# Editing a Three-Helix Minibinder Against a BrnT Family Toxin

The target is a BrnT family toxin from Planktothricoides.

Target sequence: MQLRFEWHEEKAENNLKKHGISFEEAKTVFNDPLSITIADSQHSDNEDRYIDIGRSSQGQLLVVVYTERQANIRIISCRKATKTERKIYEQS

Starting minibinder, 86 residues: MDEERYIERLMELLNKARILLAILEMRDESEEVKELKKSVKELIRKVKDMIKPAIGNFDPEEIWELRRNARRSARELEEILEAEAQ

In silico complex, binder last:
């Protein structure tokens, strides 16, 4: 089964301007076998919303916010991990 | 056990160990809790070291599927533990 990624193009452009990270890079985080996934129930009224801390294909440690929609992953935002988040990823 | 199932089991173990560590981080810091946290962190490190060399036989799409399947088991455990913590 092949997974498909989707996102709102304007959000991708704004994310790139604001954080310097493209959603094309962010989607590669899902290939990191050591990624940490956190369910974000406070923001998930009718959709399962998740936060991944993982390494991109370029070696950056990213925080990616996304939802799962049937067979698709909708990327909402991404940014570089803070020093605290990097410590969590490395220690767990 | 085949290679795919082996890695799925390692990822399941990693996810469960991470949940246990999170629970221990919420506890009062007794000497027993400190020792358990240290042991769980060492287990996590060893499991990561076992996954890294074995994952190279899989393409990125296969890695996501393995990771997602392993996550489903850990998510269920997390939900049960959160419900009991209330």
């Amino acid at each position: 089964m092949q997974l498909r990624f989707e996102w709102h193009e304007e959000k991708a452009e704004n994310n790139l301007k604001k954080h310097g990270i493209s959603f094309e890079e962010a989607k590669t985080v899902f290939n990191d076998p050591l990624s940490i996934t956190i369910a974000d129930s406070q923001h998930s009224d009718n959709e399962d919303r998740y936060i991944d801390i993982g390494r991109s294909s370029q070696g950056q440690l990213l925080v990616v916010v996304y939802t799962e929609r049937q067979a698709n992953i909708r990327i909402i935002s991404c940014r570089k991990a803070t020093k605290t988040e990097r410590k969590i990823y490395e220690q767990s | 056990m085949d290679e795919e199932r082996y890695i799925e089991r390692l990822m399941e173990l990693l996810n469960k160990a991470r949940i246990l560590l999170a629970i221990l981080e919420m506890r009062d810091e007794s000497e027993e809790v400190k020792e358990l946290k240290k042991s769980v962190k060492e287990l996590i490190r060893k499991v990561k070291d076992m996954i890294k060399p074995a994952i190279g036989n899989f393409d990125p799409e296969e890695i996501w599927e393995l990771r997602r399947n392993a996550r489903r088991s850990a998510r269920e455990l997390e939900e049960i533990l959160e419900a009991e913590a209330q």

Structures and outcomes alike are computed here: each reported change in binding is a prediction, not a measurement.

## 1. p.Leu14Val and p.Ile63Tyr

The first variant shortened Leu14 on binder helix 1 and placed an aromatic ring at position 63 on helix 3. It ranked far lower than the parent, the starting design, which was kept. In the parent, Leu14 only grazed target Leu34, while Ile63 packed against Asn31 and Pro33, where a target helix runs into a loop. With both edits, neither residue had a reliably predicted position. Tyr is bulkier and more polar than Ile, so it may have fitted this contact poorly, but the valine edit came with it and the two effects cannot be separated.

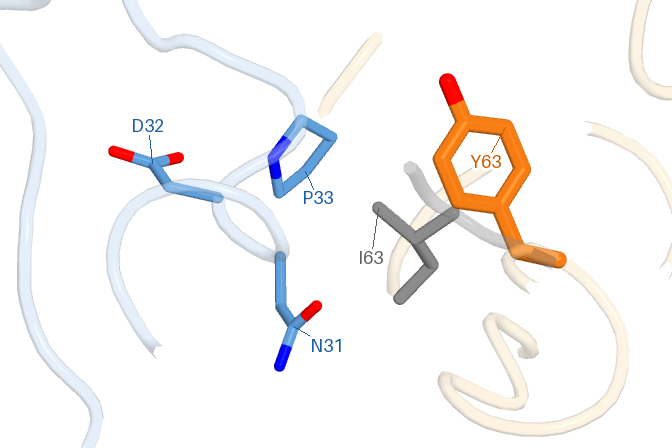
Close-up of p.Ile63Tyr laid onto the earlier design's pose, with the old side chain in gray, the new one in orange and target residues Asn31, Asp32 and Pro33 in blue. Each close-up shows one of several predicted models, with close polar atoms joined by dashes; the text follows the consensus of the predictions, so the two can differ.

## 2. p.Ile44Met and p.Arg75His

This variant changed Ile44 on helix 2 to the longer, more flexible Met, and Arg75 near the end of helix 3 to His. Predicted affinity was lower, and the parent stayed in place. Ile44 had packed on target Ser92, at the chain's end, while Arg75 had made only slight contact with Asp48 and Tyr50. The model placed neither replacement with confidence. His usually carries less positive charge than Arg, which may have weakened the attraction to Asp48, though the share owed to each edit is unknown.

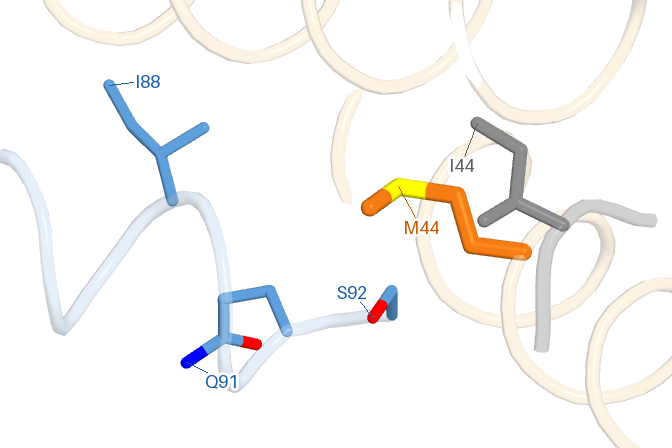
Close-up of p.Ile44Met with target residues Ile88, Gln91 and Ser92.

## 3. p.Pro60Glu and p.Arg67Trp

Here Pro60, at the start of helix 3, became Glu, and Arg67, further along the same helix, became Trp. The pair was predicted to impair binding severely, so the parent was retained. Arg67 had been one of its busiest residues: it hydrogen-bonded to the backbone of target Phe30 and to Thr37, packed on Pro33 and formed a salt bridge with Asp52. Pro60 had packed on Asn31. Neither new side chain had a dependable modelled position. Trp has no positive charge to offer Asp52, a likely part of the loss, although Glu60 may also have contributed.

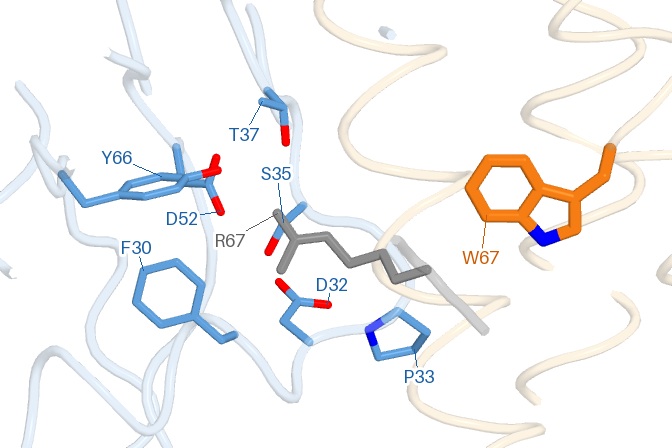
Close-up of p.Arg67Trp laid onto the earlier design's pose, with target residues Phe30, Asp32, Pro33, Ser35, Thr37, Asp52 and Tyr66.

## 4. p.Lys41Ser and p.Ile51Pro

Both edits fell on helix 2: a shorter, uncharged Ser at position 41 and a Pro at position 51. This variant ranked far below the parent, which was carried on. Lys41 had made only marginal contact with target Gln91, but Ile51 had packed on Pro33 and Leu34 in the target loop. Neither contact could be confirmed in the variant. Proline tends to disrupt a helix when placed within it, so p.Ile51Pro is the likelier source of the damage, although it was not tested alone.

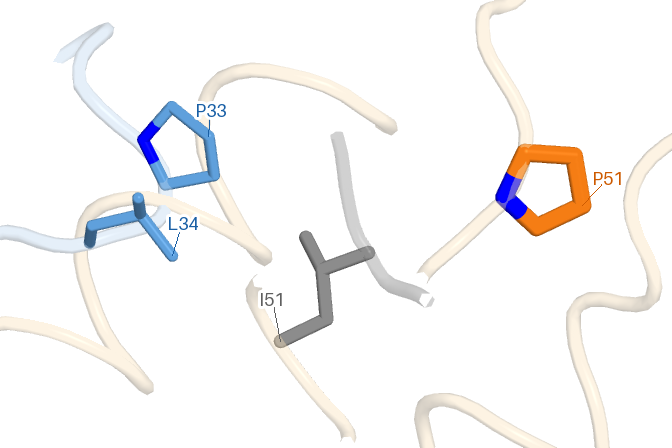
Close-up of p.Ile51Pro laid onto the earlier design's pose, with target residues Pro33 and Leu34.

## 5. p.Lys41Arg and p.Arg71Leu

Position 41 kept its positive charge in this variant, while Arg71 on helix 3 gave way to the uncharged Leu. Predicted affinity was essentially unchanged, and the parent was kept. Arg41 made the same faint contact with target Gln91 as Lys41 had. Arg71 had packed on Thr37, hydrogen-bonded to Tyr66 and formed a salt bridge with Glu68; Leu71 kept only the Thr37 packing. Binder Arg75 newly packed on target Tyr50, which may have offset part of the loss. The contacts alone do not show why so much could go without a predicted penalty.

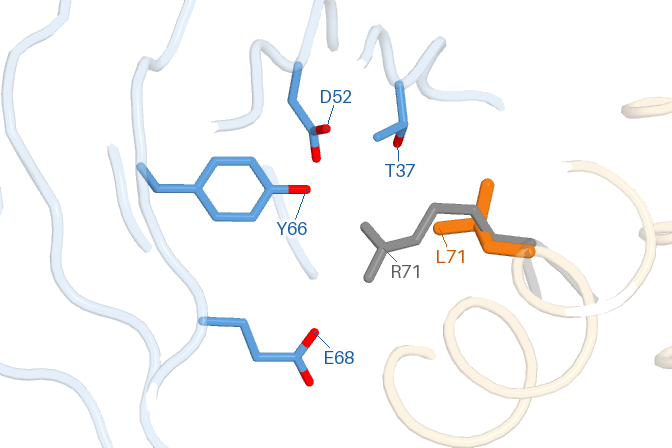
Close-up of p.Arg71Leu with target residues Thr37, Asp52, Tyr66 and Glu68.

## 6. p.Leu14Trp and p.Arg75Glu

Helix 1 received a large aromatic residue at position 14, and the charge at position 75 on helix 3 was reversed. The variant ranked lower than the parent, which was not replaced. Taken alone, the edited positions looked busier: Trp14 packed on target Leu34, and Glu75 packed on and hydrogen-bonded to Tyr50. Elsewhere, however, Met11 lost its packing on Pro33, Arg18 its hydrogen bond to the backbone of Ser92, and Lys48 its packing on Leu34. The bulk of Trp may have disturbed these neighboring contacts, so new contacts at an edited site did not guarantee a better prediction.

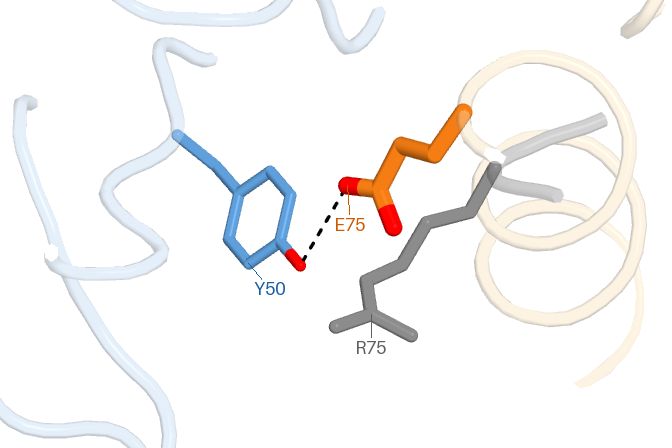
Close-up of p.Arg75Glu, with the old binder laid onto the new pose and target residue Tyr50.

## 7. p.Ile44Val and p.Pro60Phe

Ile44 on helix 2 was trimmed to Val, and Pro60 at the start of helix 3 was replaced by the much larger Phe. Together the edits were predicted to impair binding greatly, leaving the parent as it was. Ile44 had packed on target Ser92 and Pro60 on Asn31, but the model could not settle either new side chain. Phe may have been too bulky beside Asn31. The contacts cannot say how much the smaller Val added.

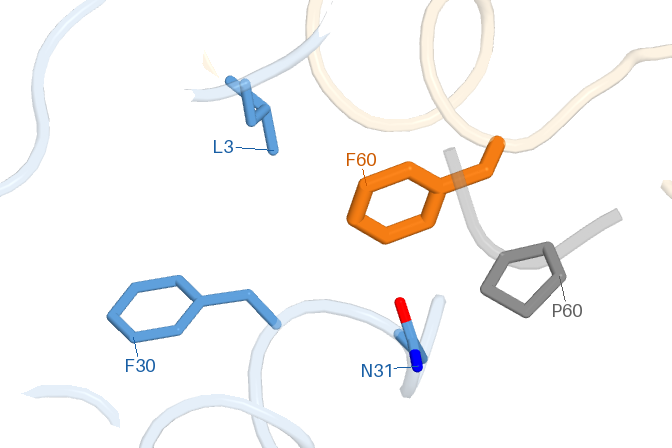
Close-up of p.Pro60Phe with target residues Leu3, Phe30 and Asn31.

## 8. p.Lys41Arg and p.Trp64Tyr

This variant combined Arg41 with a change of aromatic residue at position 64, in the middle of helix 3. It ranked level with the parent, which was retained. Trp64 had packed on target Leu3, Phe30 and Ile73. Tyr64 kept all three and added packing and a hydrogen bond to Glu68, a polar contact its hydroxyl group makes possible. Against that, Arg67 lost its hydrogen bond to the backbone of Phe30, though it gained one to Ser35, and Arg71 lost its bond to Tyr66. These gains and losses may have roughly balanced.

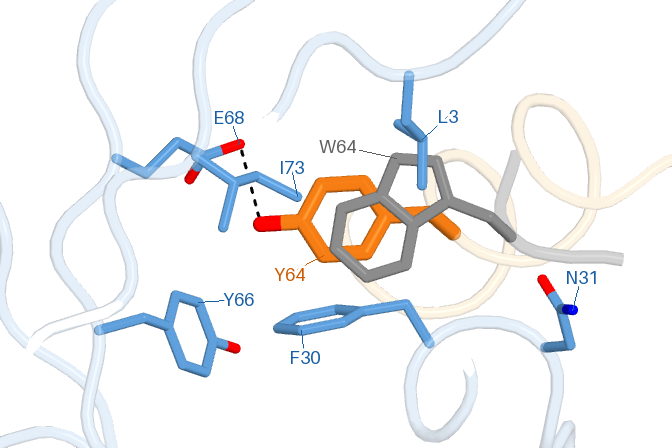
Close-up of p.Trp64Tyr with target residues Leu3, Phe30, Asn31, Tyr66, Glu68 and Ile73.

## 9. p.Ile19Ala and p.Glu61Asp

Ile19 on helix 1 was cut back to Ala, and Glu61 near the start of helix 3 was shortened to Asp, which keeps the negative charge. Predicted affinity was higher, and this variant became the new parent. Position 19 had no steady contact with the target before or after. Glu61 had packed on target Gln2, whereas Asp61 only skimmed Met1, Gln2 and Leu3. The listed contacts therefore do not explain the gain, and neither edit can claim it.

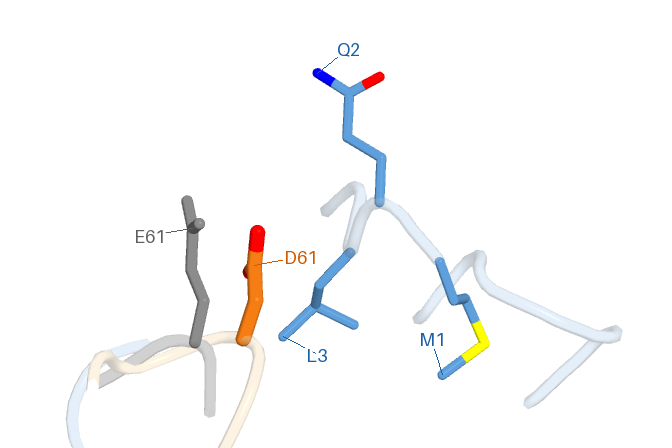
Close-up of p.Glu61Asp with target residues Met1, Gln2 and Leu3.

## 10. p.Lys41Gln and p.Trp64Ile

Against the new parent, position 41 lost its charge and position 64 lost its aromatic ring. The variant came out about even, so the parent did not change. Gln41 still made only light contact with target Gln91. Ile64 kept the packing on Leu3 and Phe30, gave up Ile73 and reached Phe5. Arg67 also gained packing on Phe30 and a hydrogen bond to the backbone of Val29. Ile is nonpolar like most of its neighbors here, which may be why the patch tolerated it.

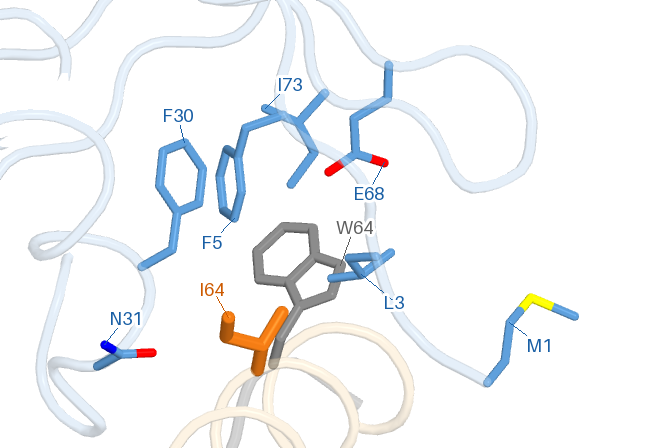
Close-up of p.Trp64Ile with target residues Met1, Leu3, Phe5, Phe30, Asn31, Glu68 and Ile73.

## 11. p.Met11Phe and p.Arg68Lys

Helix 1 gained an aromatic ring at position 11, while position 68 on helix 3 exchanged one positive residue for another. The variant ranked higher and took over as parent. Phe11 packed on target Pro33, as Met11 had. Lys68 kept the salt bridge with Glu68 but lost Arg68's hydrogen bond to the backbone of Gln70. Elsewhere, Arg67 gained hydrogen bonds to the backbone of Asp32 and Pro33, while Ile51 lost its packing on Pro33. An aromatic ring often packs well against proline, so Phe11 may have helped, but the two edits were not separated.

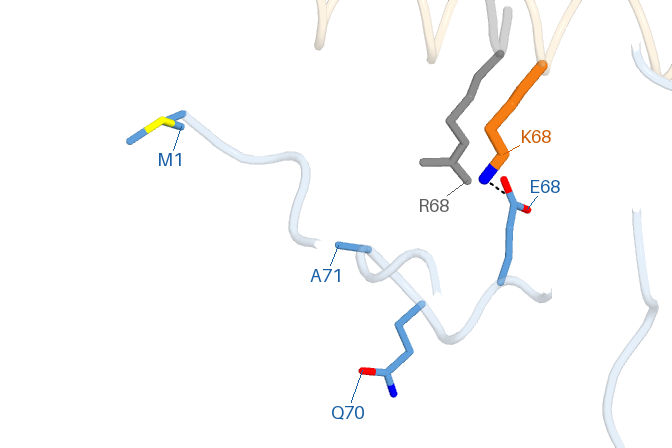
Close-up of p.Arg68Lys with target residues Met1, Glu68, Gln70 and Ala71.

## 12. p.Asp2Ser, p.Ile63Val and p.Lys68Arg

Three edits came together: Ser in the binder's opening loop, a slightly smaller Val at position 63, and a return to Arg at position 68. Predicted affinity rose again, and all three passed into the new parent. Position 2 had no steady target contact, and position 63 touched Pro33 only lightly before and after. Arg68 kept the salt bridge with Glu68 and added packing against it, perhaps because its side chain is larger than that of Lys. Two hydrogen bonds were lost elsewhere, from Asp61 to the backbone of Gln2 and from Arg67 to the backbone of Pro33, so the source of the gain remains uncertain.

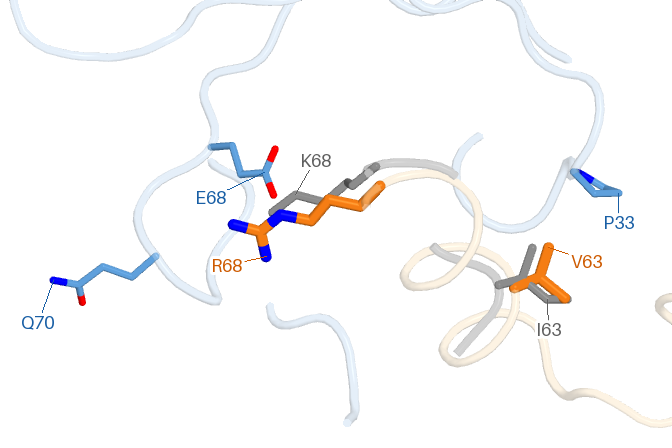
Close-up of p.Lys68Arg and p.Ile63Val with target residues Pro33, Glu68 and Gln70.

## 13. p.Leu14Met and p.Lys48Asp

Leu14 on helix 1 became Met, and the positive charge of Lys48 on helix 2 was replaced by a negative one. The variant was predicted to bind far more weakly, and the parent was kept. Lys48 had packed on target Leu34 and Ser92 and hydrogen-bonded to the backbone of Ser92; Leu14 had only brushed Leu34. No trustworthy placement emerged for either replacement. Asp is shorter than Lys and oppositely charged, so it probably could not take over that role, though Met14 may share the blame.

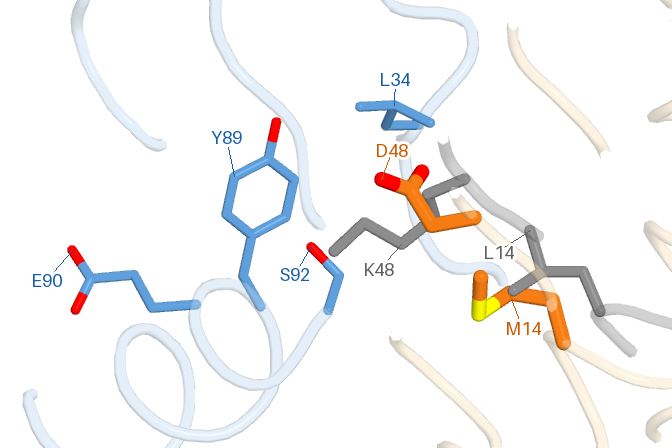
Close-up of p.Lys48Asp and p.Leu14Met with target residues Leu34, Tyr89, Glu90 and Ser92.

## 14. p.Ile55Val and p.Trp64Tyr

Ile55 near the end of helix 2 was trimmed to Val, and Tyr returned to position 64, this time in a changed parent. The variant ranked higher and became the parent. Val55 kept the packing on target Pro33. Tyr64 stayed against Leu3, Phe30 and Ile73, exchanged packing on Tyr66 for packing on Glu68, and hydrogen-bonded to Glu68. Arg67 formed a salt bridge with Asp52 while losing its hydrogen bonds to Ser35. The polar hydroxyl of Tyr may suit this mixed patch, but Val55 was present too.

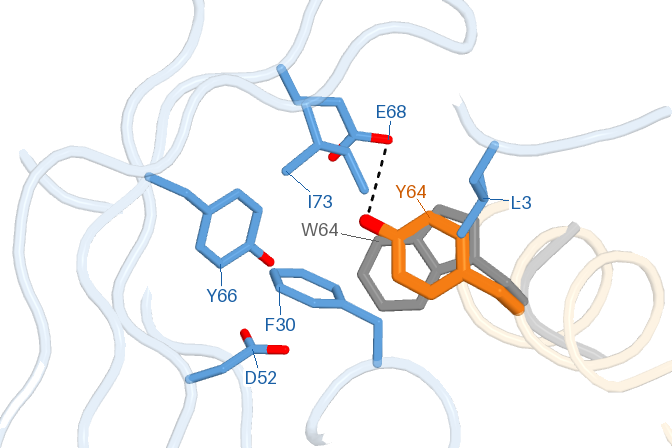
Close-up of p.Trp64Tyr with target residues Leu3, Phe30, Asp52, Tyr66, Glu68 and Ile73.

## 15. p.Glu65Val, p.Arg67Gln and p.Arg68Lys

All three edits lay on helix 3: two removed a charge, at positions 65 and 67, and the third kept one at 68. Predicted affinity was lower, and the parent stayed. Val65 still packed on target Met1, and Lys68 still paired with Glu68. The clearest change was at position 67, where Gln kept the packing on Pro33 but lost the hydrogen bond to Thr37 and the salt bridge with Asp52. Gln is uncharged and cannot replace that salt bridge, a plausible but unisolated reason for the drop.

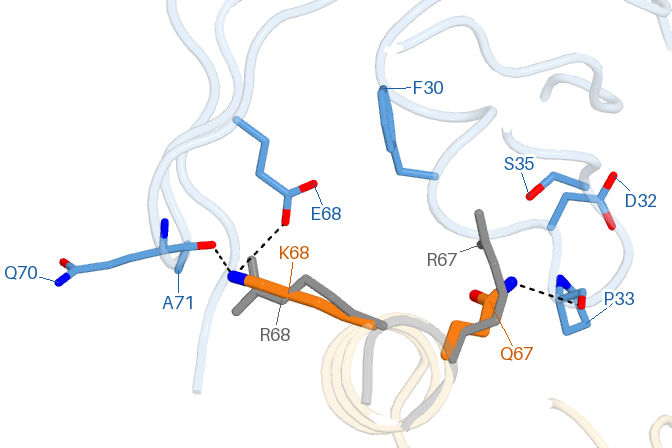
Close-up of p.Arg67Gln and p.Arg68Lys with target residues Phe30, Asp32, Pro33, Ser35, Glu68, Gln70 and Ala71.

## 16. p.Met50Glu, p.Tyr64Trp and p.Arg67Gln

This variant put Glu at position 50 on helix 2, restored Trp at position 64 and again placed Gln at position 67. It ranked below the parent, which was retained. Position 50 made no steady target contact in either design. Trp64 kept the packing on target Leu3, Phe30, Glu68 and Ile73 but lost Tyr64's hydrogen bond to Glu68. Gln67 again gave up Thr37 and the salt bridge with Asp52. The loss of these polar contacts fits the lower rank, without showing which mattered more.

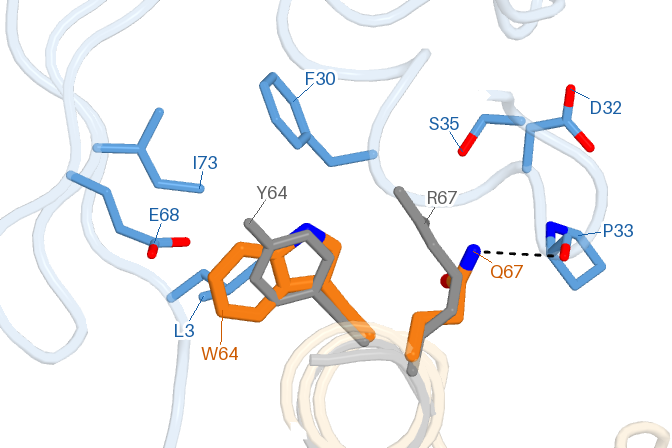
Close-up of p.Tyr64Trp and p.Arg67Gln with target residues Leu3, Phe30, Asp32, Pro33, Ser35, Glu68 and Ile73.

## 17. p.Lys48Asn, p.Arg67Trp and p.Arg71Phe

Three positively charged residues were replaced at once, by Asn on helix 2 and by Trp and Phe on helix 3. Binding was predicted to be impaired severely, and the parent was not displaced. It had used Lys48 to reach the backbone of target Ser92, Arg67 to pair with Asp52, and Arg71 to pair with Glu68. None of these contacts could be relied on afterwards. Removing three positive charges facing a partly acidic surface is a likely cause, but the shares cannot be divided.

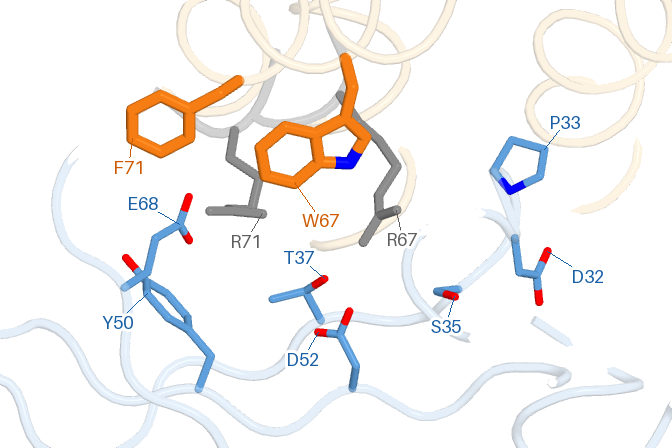
Close-up of p.Arg67Trp and p.Arg71Phe laid onto the earlier design's pose, with target residues Asp32, Pro33, Ser35, Thr37, Tyr50, Asp52 and Glu68.

## 18. p.Arg18Pro, p.Lys52Tyr and p.Pro60Phe

One edit fell on each helix: Pro at position 18, Tyr at position 52 and Phe at position 60. The variant ranked far lower, and the parent remained. Arg18 had hydrogen-bonded to the backbone of target Leu34 and Ser35 and packed on Ile36 and Ser92; Lys52 had packed on Leu34, and Pro60 on Asn31. The predicted interface no longer held any of them firmly. Proline lacks Arg's long polar side chain and can break a helix, so p.Arg18Pro probably contributed, alongside two other untested changes.

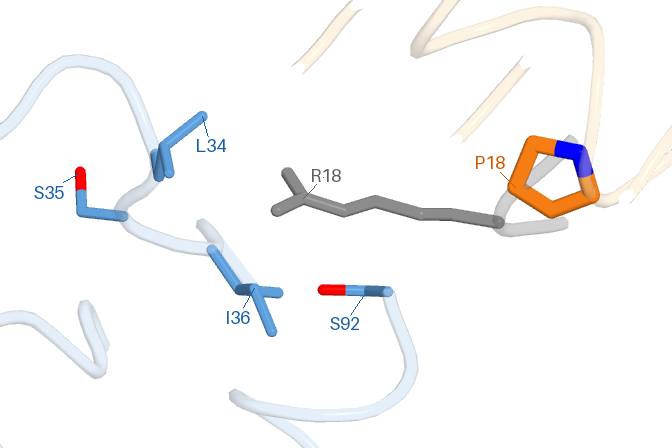
Close-up of p.Arg18Pro with target residues Leu34, Ser35, Ile36 and Ser92.

## 19. p.Pro60Asn and p.Tyr64Trp

The small polar Asn replaced Pro60 at the start of helix 3, and Trp was tried once more at position 64. Predicted affinity was lower, so the parent was kept. Asn60 still packed on target Asn31. Trp64 held Leu3, Phe30 and Ile73 but lost both the packing and the hydrogen bond to Glu68. Arg67 lost its salt bridge with Asp52 and gained a hydrogen bond to Ser35. The missing polar contacts may explain the decline, though Asn60 cannot be ruled out.

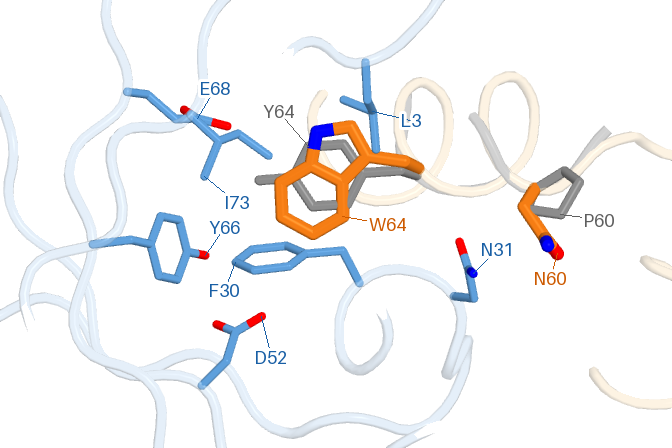
Close-up of p.Tyr64Trp and p.Pro60Asn with target residues Leu3, Phe30, Asn31, Asp52, Tyr66, Glu68 and Ile73.

## The best design

The best design overall was the variant from section 14. It ranked far higher than the starting design and carries Ser2, Phe11, Ala19, Val55, Asp61, Val63 and Tyr64; position 68 ended as Arg, as it began.

Final sequence: MSEERYIERLFELLNKARALLAILEMRDESEEVKELKKSVKELIRKVKDMIKPAVGNFDPDEVYELRRNARRSARELEEILEAEAQ

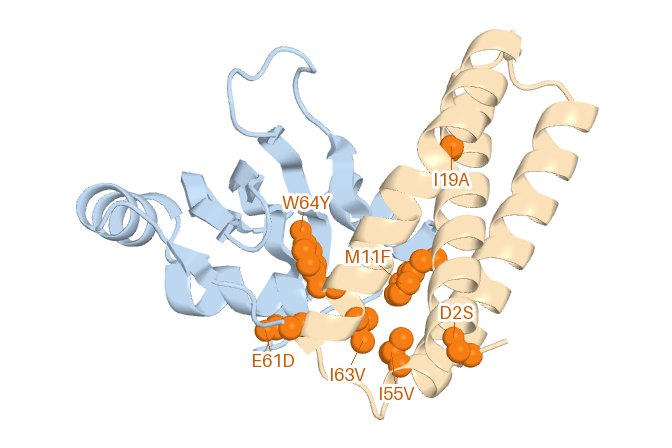
The whole final complex, with the target in pale blue, the binder in pale orange and the side chains that differ from the start shown as orange spheres.

## What this target wants from a binder

The predictions favor a helix 3 that pairs positive charge with a mostly nonpolar center. Position 67 is best left as Arg, which reaches target Asp52, Thr37 and the Pro33 loop: Gln and Trp there always accompanied a lower rank, though never as lone edits. Position 68 wants a positive residue facing Glu68. Both Arg and Lys appeared in improved designs. Arg71 also pairs with Glu68, but Leu was tolerated there, so that charge seems less critical.

Position 64 needs a side chain that packs on Leu3 and Phe30. Trp, Tyr and Ile all did so, and Tyr, which can also bond to Glu68, is favored in the later designs. Its advantage was never isolated.

On helices 1 and 2, a nonpolar residue suits positions 11 and 55, against Pro33, and position 51, against the Pro33 and Leu34 loop. Arg18 and Lys48 reach backbone along that loop and at the chain's end, and every variant that replaced either one ranked far lower. Position 44 is best kept as Ile beside Ser92, since both Met and Val came with losses.

The predictions advise against proline within the helices, Phe at position 60, and loss of positive charge at 48 or 67. Changes at Leu14 also fared poorly each time, always with a partner edit. Finally, gains came with edits at positions 2 and 19, which have no steady target contact, so contacts alone do not account for everything the predictions reward.